The starting design was a nanobody of 113 residues, set against a protein phosphatase from Actinomycetota. All structures here are models, and whether a mutation raised or lowered binding was computed, never checked by experiment.

Target sequence: MARSDPNAWTPGELRLTWVAGERLAVSNLPPRRSLTWLAGQGVTHVVNCRAMVQTWVTRDLVAERAVFGRSRVAHAPMWDLGRPQSPRLWRSAVRFAVLALDDPDAAVLVHCQQGRRRSILVTYAVLRMRGHSAEAASRLIADSRAEAQLVPAYLTSVERWLARTVTS

Starting nanobody: DVQLVESGGGLVQPGGSLRLSCAASESFSSIINMAWYRQGPGEQRELVAVILGNGNANYADSVKGRFTISRDNAKNMVYLLMSNLRPEDTAVYYCNRGPKGPWGQGTQVTVSS

This is the structural model for those sequences.
Amino acid sequence: MARSDPNAWTPGELRLTWVAGERLAVSNLPPRRSLTWLAGQGVTHVVNCRAMVQTWVTRDLVAERAVFGRSRVAHAPMWDLGRPQSPRLWRSAVRFAVLALDDPDAAVLVHCQQGRRRSILVTYAVLRMRGHSAEAASRLIADSRAEAQLVPAYLTSVERWLARTVTS
Amino acid sequence: DVQLVESGGGLVQPGGSLRLSCAASESFSSIINMAWYRQGPGEQRELVAVILGNGNANYADSVKGRFTISRDNAKNMVYLLMSNLRPEDTAVYYCNRGPKGPWGQGTQVTVSS
């Protein structure tokens, strides 16, 4: 057994994926102790996609703000019901991530509980706003993260928002 | 290519202090995270401390309260002030802006028992 490392966490507790060619990562809910390690990996900004009550119970948003600073953490509070998601829940977090990525030294982590659905909505929206077509954004996500689910209602929610706000 | 050169290591008694320096060949972005890692004999390289561009510093639990990371972007420097050193802190210390490298030669810290 190697020496005790207070930042140690077992393999598989954090399932981190970098979207190929982008400074954008997706993960499940990071273990509290992995947050410092994530900063060491170059993550500068975080988008937490878990519902308000979920973040309150587990205090993950508080822990993220302590490590990264309050101005480097955005919240897109969504429940994962597979239904359309109002842009009011996530649009400010998407804009936060897009603005951060304008700096070439920034890297954004987007996570929910499993890193499979809610965080994928935000990741998809960020890629779309950075110029990827719907097909290209979907392909990048699927190729980068095998466990990602491109929930049709979530992607449709993003496309409806984009049609009203970005391309006009 | 940014080159990072570590210095300030040495032999020190338990309880002693050292200040490590990391000099960069180019300016640090105010956004980029900078980190110190260490690798002991026969061990994997491990994160010791990270300092974000906003000045937030975070530490491995094993060094919290004893080590202080700081940065001076105007001088392209990152520092690690190590206090109350223990034999377990013996390692080669590396500064880095991410795990991909390139890694420099590092600076040896040896805490005599």

Residues are numbered sequentially along each chain, not by an antibody scheme. The nanobody lay across two helical stretches of the target and the loops beside them. At the first helix, its N33 and Y37 hydrogen-bonded to the target backbone, while its L47, V50 and P99 rested against target T36, A39, G40 and Q41. At the second, CDR2 residues N54, N56 and N58 bonded to the backbone of target A66 to F68. CDR1 covered the acidic loop holding target D103 and D105, and R97 of CDR3 formed a salt bridge with that D105.

The first design combined S29I, Y59W and P99V, and it was predicted to weaken binding. Binder S29 had hydrogen-bonded to target D105, whereas isoleucine, with no hydroxyl, only grazed the acidic loop. Position 59 stayed marginal, and valine at 99 lay against target Q41 as proline had. The pose also shifted: binder Y37 gained a bond to target Q41, and binder I31 left target A106. The lost serine bond was a plausible cause, though no mutation was isolated.

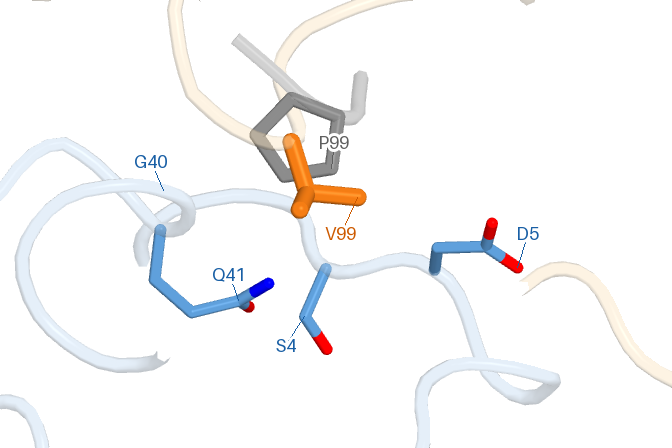
P99V near target G40 and Q41, with the old side chain in gray, the new one in orange and target residues in blue. In every panel, a dashed line is a polar contact in that particular model; some don't hold up in repeat predictions, and the text doesn't count them.

With V50H and N54H, the modelled interaction got much weaker than in the starting design. Binder V50 had sat against target A39 and G40, and N54 had bonded to the backbone of target F68 while leaning on R72. The variant had no reliable pose. A polar ring may have fitted poorly where valine met the helix, but either histidine could have been responsible.

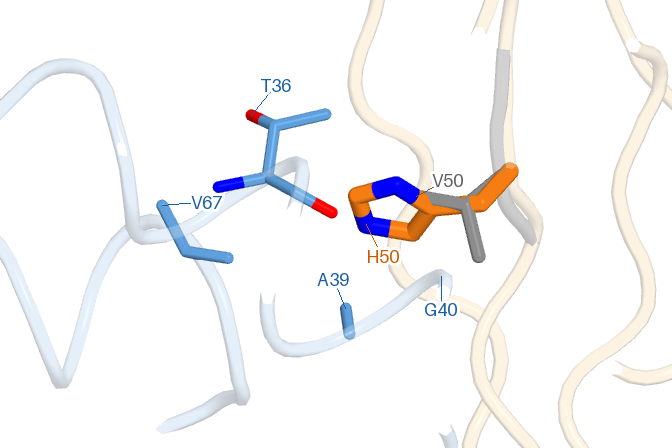
V50H laid onto the earlier pose, beside target T36, A39, G40 and V67.

N33D alone was computed to be strongly unfavorable. Binder N33 had hydrogen-bonded to the backbone of target A39 and V43, and with aspartate the nanobody could not be placed with confidence. The two side chains are nearly the same shape, but aspartate exchanges a hydrogen-donating amide for a negative charge. That suggested the site needed a donor for the target's backbone carbonyls.

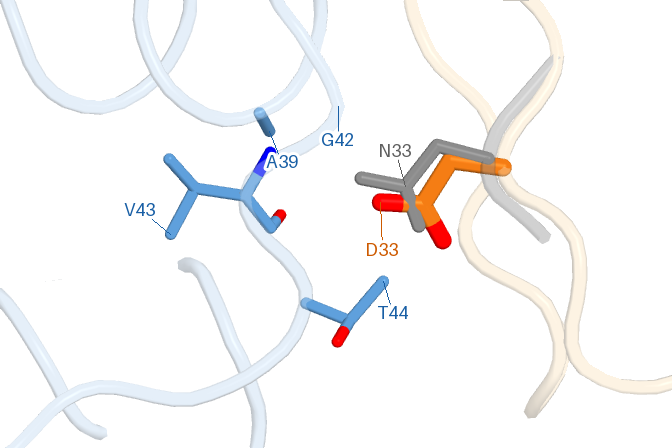
N33D laid onto the earlier pose, among target A39, G42, V43 and T44.

A design carrying S30G, N58D and P99T came out far behind in the prediction. Binder N58 had touched target T36 and V67 and bonded to the V67 backbone. Aspartate bonded to T36 instead and lost V67 altogether. Position 30 still only brushed target R72, and threonine at 99 kept the contact with target Q41. The clearest change was therefore at 58, although added loop flexibility at 30 and 99 might also have mattered.

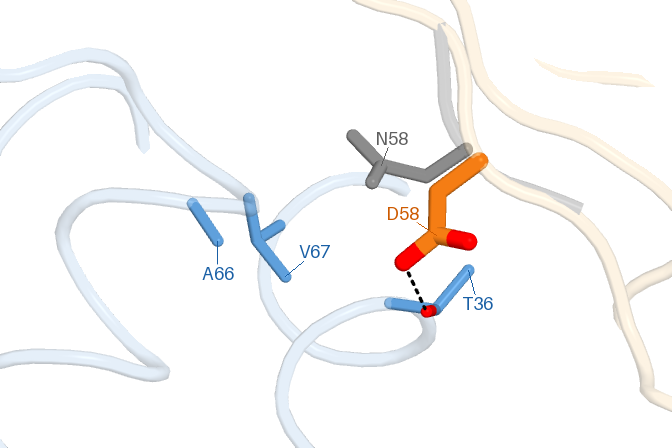
N58D with target T36, A66 and V67.

The single mutation I32A was predicted to strengthen binding. Alanine lay against target D105 just as isoleucine had, and binder S29 gained a hydrogen bond to target D103. Removing a bulky hydrophobic group beside an aspartate may have let CDR1 settle more comfortably on the acidic loop. This became the best design so far, and A32 was carried forward.

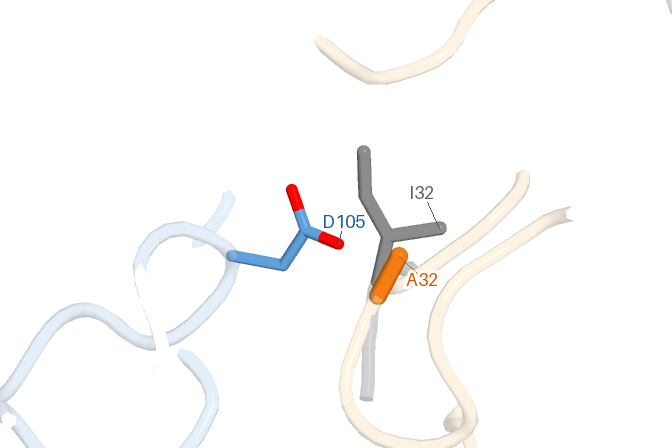
I32A next to target D105.

Adding N33L, G53Q and R97K to that design was predicted to diminish binding sharply, and no dependable pose emerged. Leucine could not make the bonds of binder N33 to the target backbone. Lysine kept the charge that R97 had offered target D105, but with less reach and fewer ways to hydrogen-bond. Glutamine added bulk at a position that had scarcely met target R72. Their separate effects were unknown.

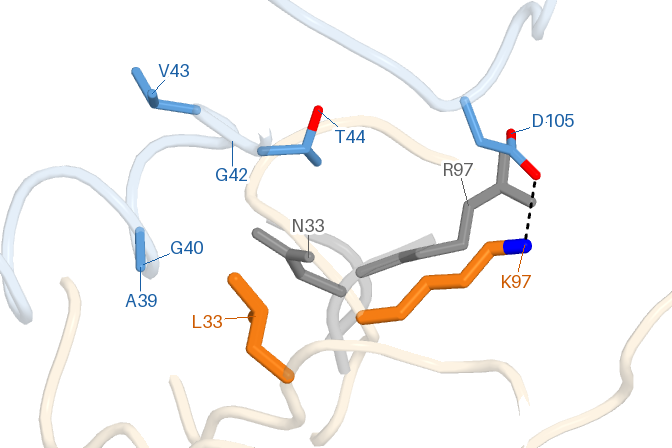
N33L and R97K with target A39, G40, V43 and D105.

G98Y made the modelled interaction far weaker. Binder G98 had only just touched target G40, yet with tyrosine there the model found no convincing pose. A residue with little contact can still matter: glycine may have left room for the target helix, or allowed a bend in CDR3 that other residues resist.

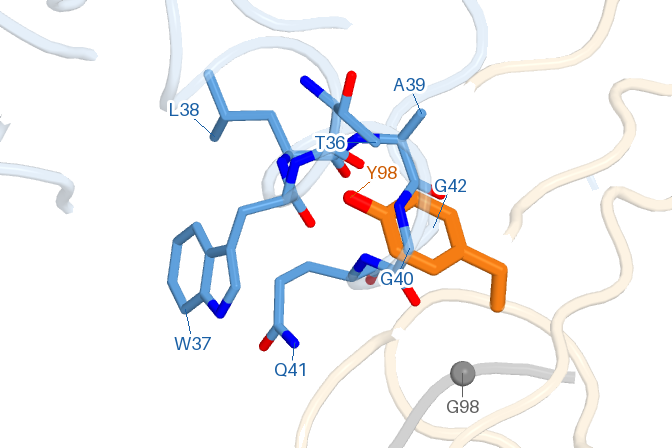
G98Y laid onto the earlier pose, beside target T36 through G42.

N58V came out behind the best design so far in the prediction. Valine kept the contacts of binder N58 with target T36 and V67 but could not hydrogen-bond to the V67 backbone. A likely reading was that this short, branched side chain gave up the bond without offering enough in exchange.

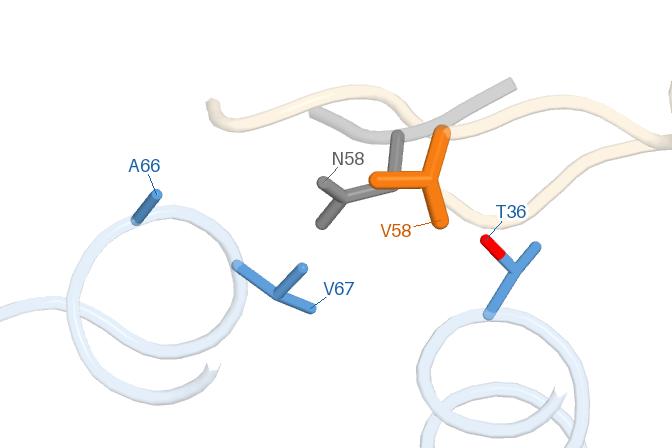
N58V with target T36, A66 and V67.

Together, G53L, N54D and R97Y were computed to be highly unfavorable, leaving the pose uncertain. Tyrosine removed the positive charge that binder R97 had paired with target D105. Aspartate removed the amide that binder N54 had presented to the backbone of target F68, and leucine put a large side chain at 53, near target R72. Any of these could have destabilized the complex.

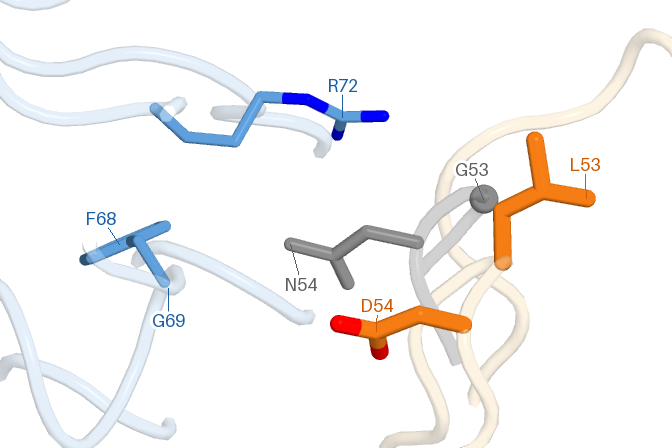
N54D and G53L near target F68, G69 and R72.

The prediction put a design with I31K, V50S and N54Q far behind, again without a trustworthy pose. In the best design so far, binder I31 lay against target T44, D103 and A106. Lysine might seem a good partner for that aspartate, but it replaced a compact hydrophobic group. Serine offered less nonpolar surface to target A39 and G40, and glutamine lengthened the side chain that had bonded to target F68. The loss could not be assigned to one change.

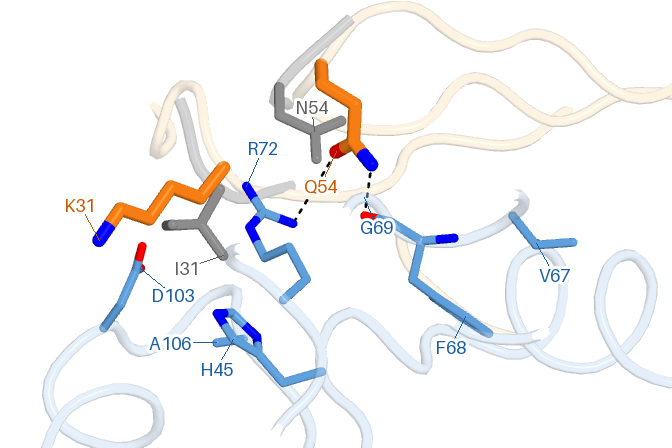
I31K and N54Q with target F68, R72, D103 and A106.

G53A was predicted to weaken binding. Both glycine and alanine made only glancing contact with target R72, so the contacts did not explain the result. Glycine can adopt backbone angles that are costly even for alanine, and the CDR2 turn may have relied on that freedom.

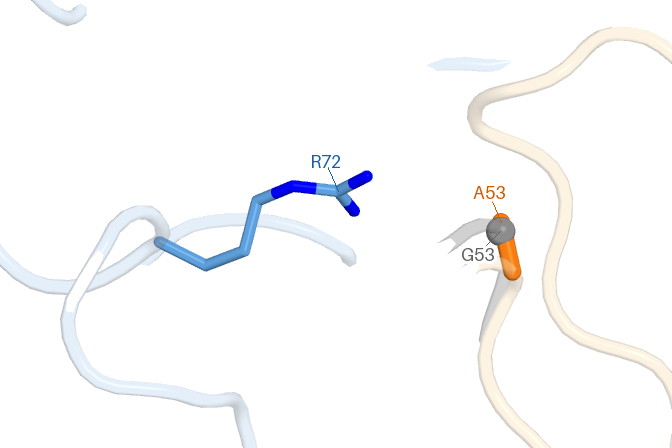
G53A near target R72.

Pairing N33F with G98E was predicted to diminish binding greatly, and the nanobody lost its well-defined placement. Phenylalanine could not replace the hydrogen bonds from binder N33 to target A39 and V43, while glutamate brought bulk and charge close to target G40. Each position had already suffered from a lone substitution, so both may have contributed.

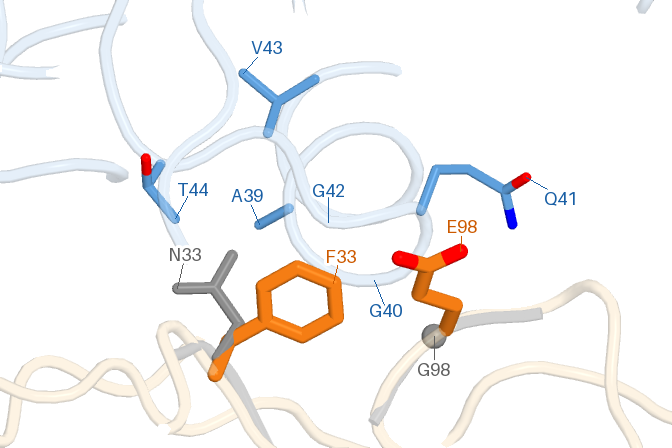
N33F and G98E laid onto the earlier pose, beside target A39 through T44.

S30P, I31V and N58L left predicted binding about the same. Proline at 30 remained at the edge of target R72, and valine at 31 kept the contacts with target T44, D103 and A106. Leucine at 58 touched target T36 and V67 without the backbone bond, so that bond was apparently dispensable. Leucine's longer reach may have compensated where valine's had not, or the other mutations may have offset a loss. These changes were not kept.

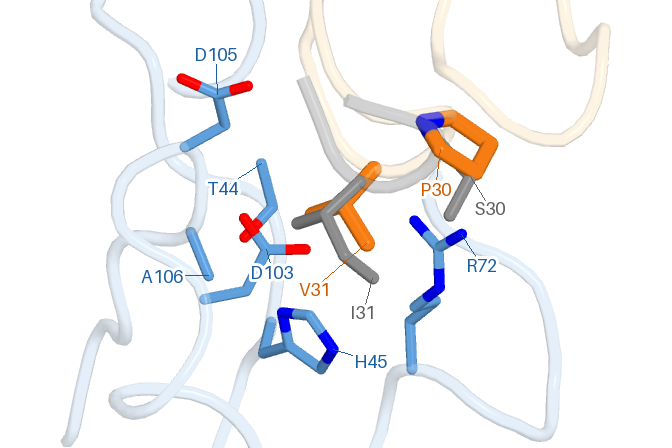
I31V and S30P with target T44, R72, D103 and A106.

The combination of I31V, N58R and G101R was predicted to boost binding. Binder G101 had made no lasting contact, but arginine there formed a salt bridge with target D105 and a hydrogen bond to the backbone of target P104. V31 preserved the contacts of isoleucine, and R58 lay along target T36 and V67 without asparagine's bond. The new link to the acidic loop was the likeliest source of the gain, though it was not tested alone. All three mutations passed into the new best design so far.

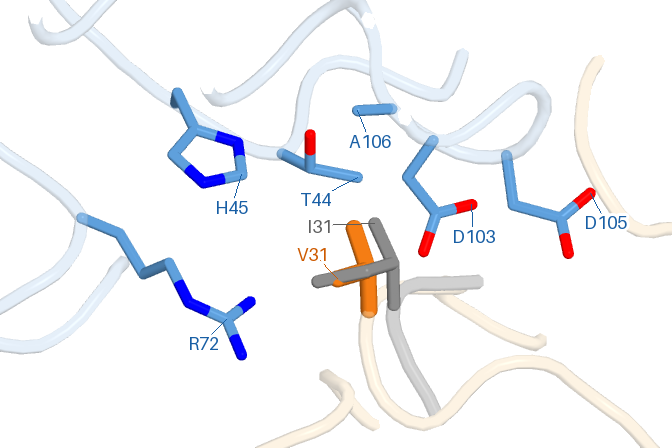
I31V with target T44, D103, D105 and A106.

On that background, R58L and K100R made the modelled interaction stronger. Binder K100 had hardly reached target W18, whereas arginine rested against it, as a flat guanidinium group often does on an aromatic ring. Leucine at 58 kept target T36 but no longer met V67. The tryptophan contact offered a reasonable explanation, although removing the charge at 58 might have helped too. Both mutations were kept in the best design so far.

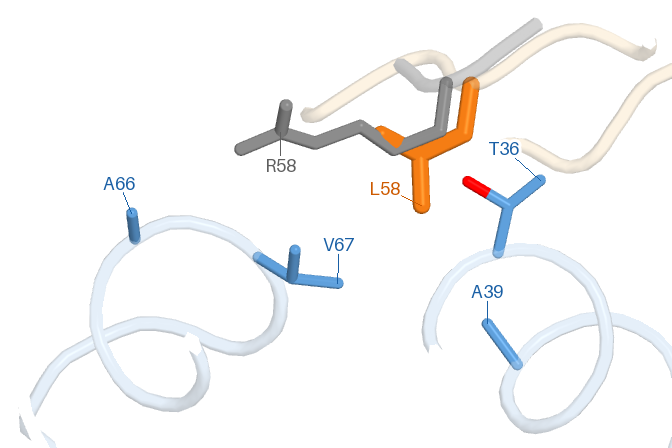
R58L with target T36, A39, A66 and V67.

V50T was computed to be very unfavorable. Threonine still touched target A39 and G40, but nearby binder L52 lost the contact it had by then made with A39. Threonine is shaped much like valine, with a hydroxyl in place of a methyl group. The size of the loss suggested that this spot needed a nonpolar surface, consistent with the earlier designs carrying histidine or serine there.

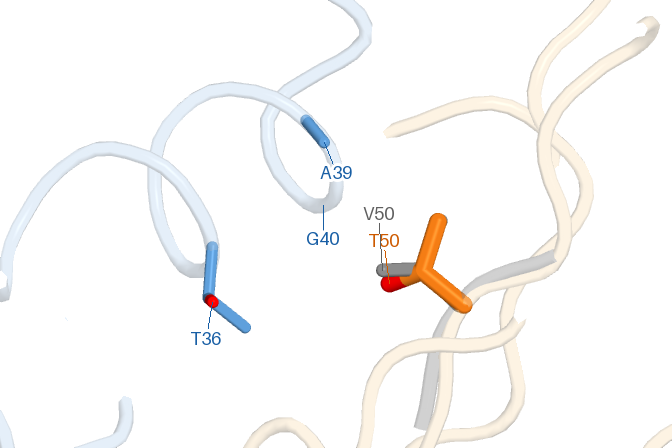
V50T against target T36, A39 and G40.

A design with F28L, A57R and P99G came out behind in the prediction. Binder positions 28 and 57 had no stable target contact before or after. Glycine at 99 traded proline's contact with target Q41 for a backbone hydrogen bond with target G40. Elsewhere, binder Y37 gained a bond to target Q41, L58 regained target V67, and S29 bonded to target D105 in a different way. However, binder L52 left target A39 and R100 left target W18. A looser CDR3 may have cost more than the new contacts returned, and the mutations were dropped.

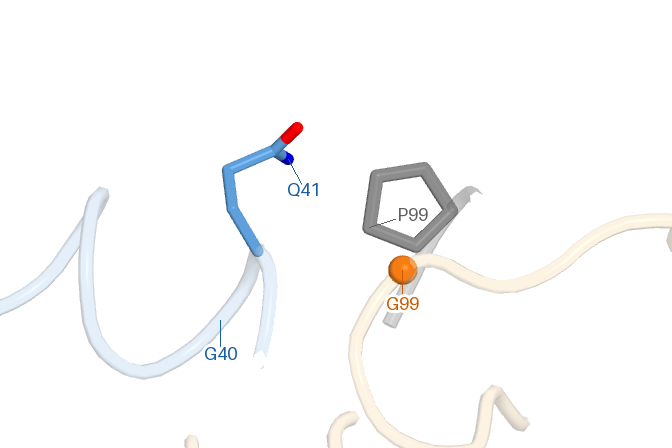
P99G beside target G40 and Q41.

The best design overall was thus the one completed by R58L and K100R. It differed from the start by I31V, I32A, N58L, K100R and G101R, had a confidently modelled interface, and was predicted to bind far more strongly.

Final nanobody: DVQLVESGGGLVQPGGSLRLSCAASESFSSVANMAWYRQGPGEQRELVAVILGNGNALYADSVKGRFTISRDNAKNMVYLLMSNLRPEDTAVYYCNRGPRRPWGQGTQVTVSS

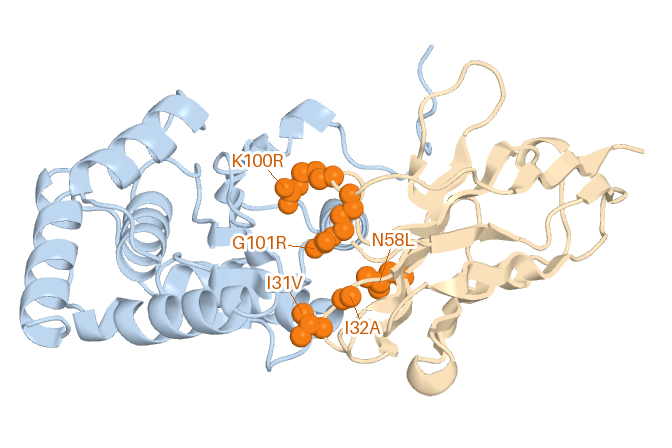
The whole final complex, with the target in pale blue, the binder in pale orange and the side chains that differ from the start as orange spheres.

For this target, the predictions favored a close fit to the helix around its A39 and G40, with an asparagine at binder position 33 to bond the backbone and a nonpolar valine at 50. Binder N54 and N56 held the backbone of the second helix, though neither was tested alone. At the target's acidic loop, the favored designs had hydrogen bonding from serine at 29, a compact hydrophobic residue at 31, a small one at 32, and arginines at 97 and 101 paired with target D105. They also carried arginine at 100 against target W18, proline at 99 against target Q41, and leucine at 58 against target T36.

The predictions disfavored losing the amide at binder position 33, making 50 polar, replacing the glycines at 53 and 98, or placing valine at 58. Aspartate at 58 and the loss of arginine at 97 also looked risky, although both were seen only alongside other mutations.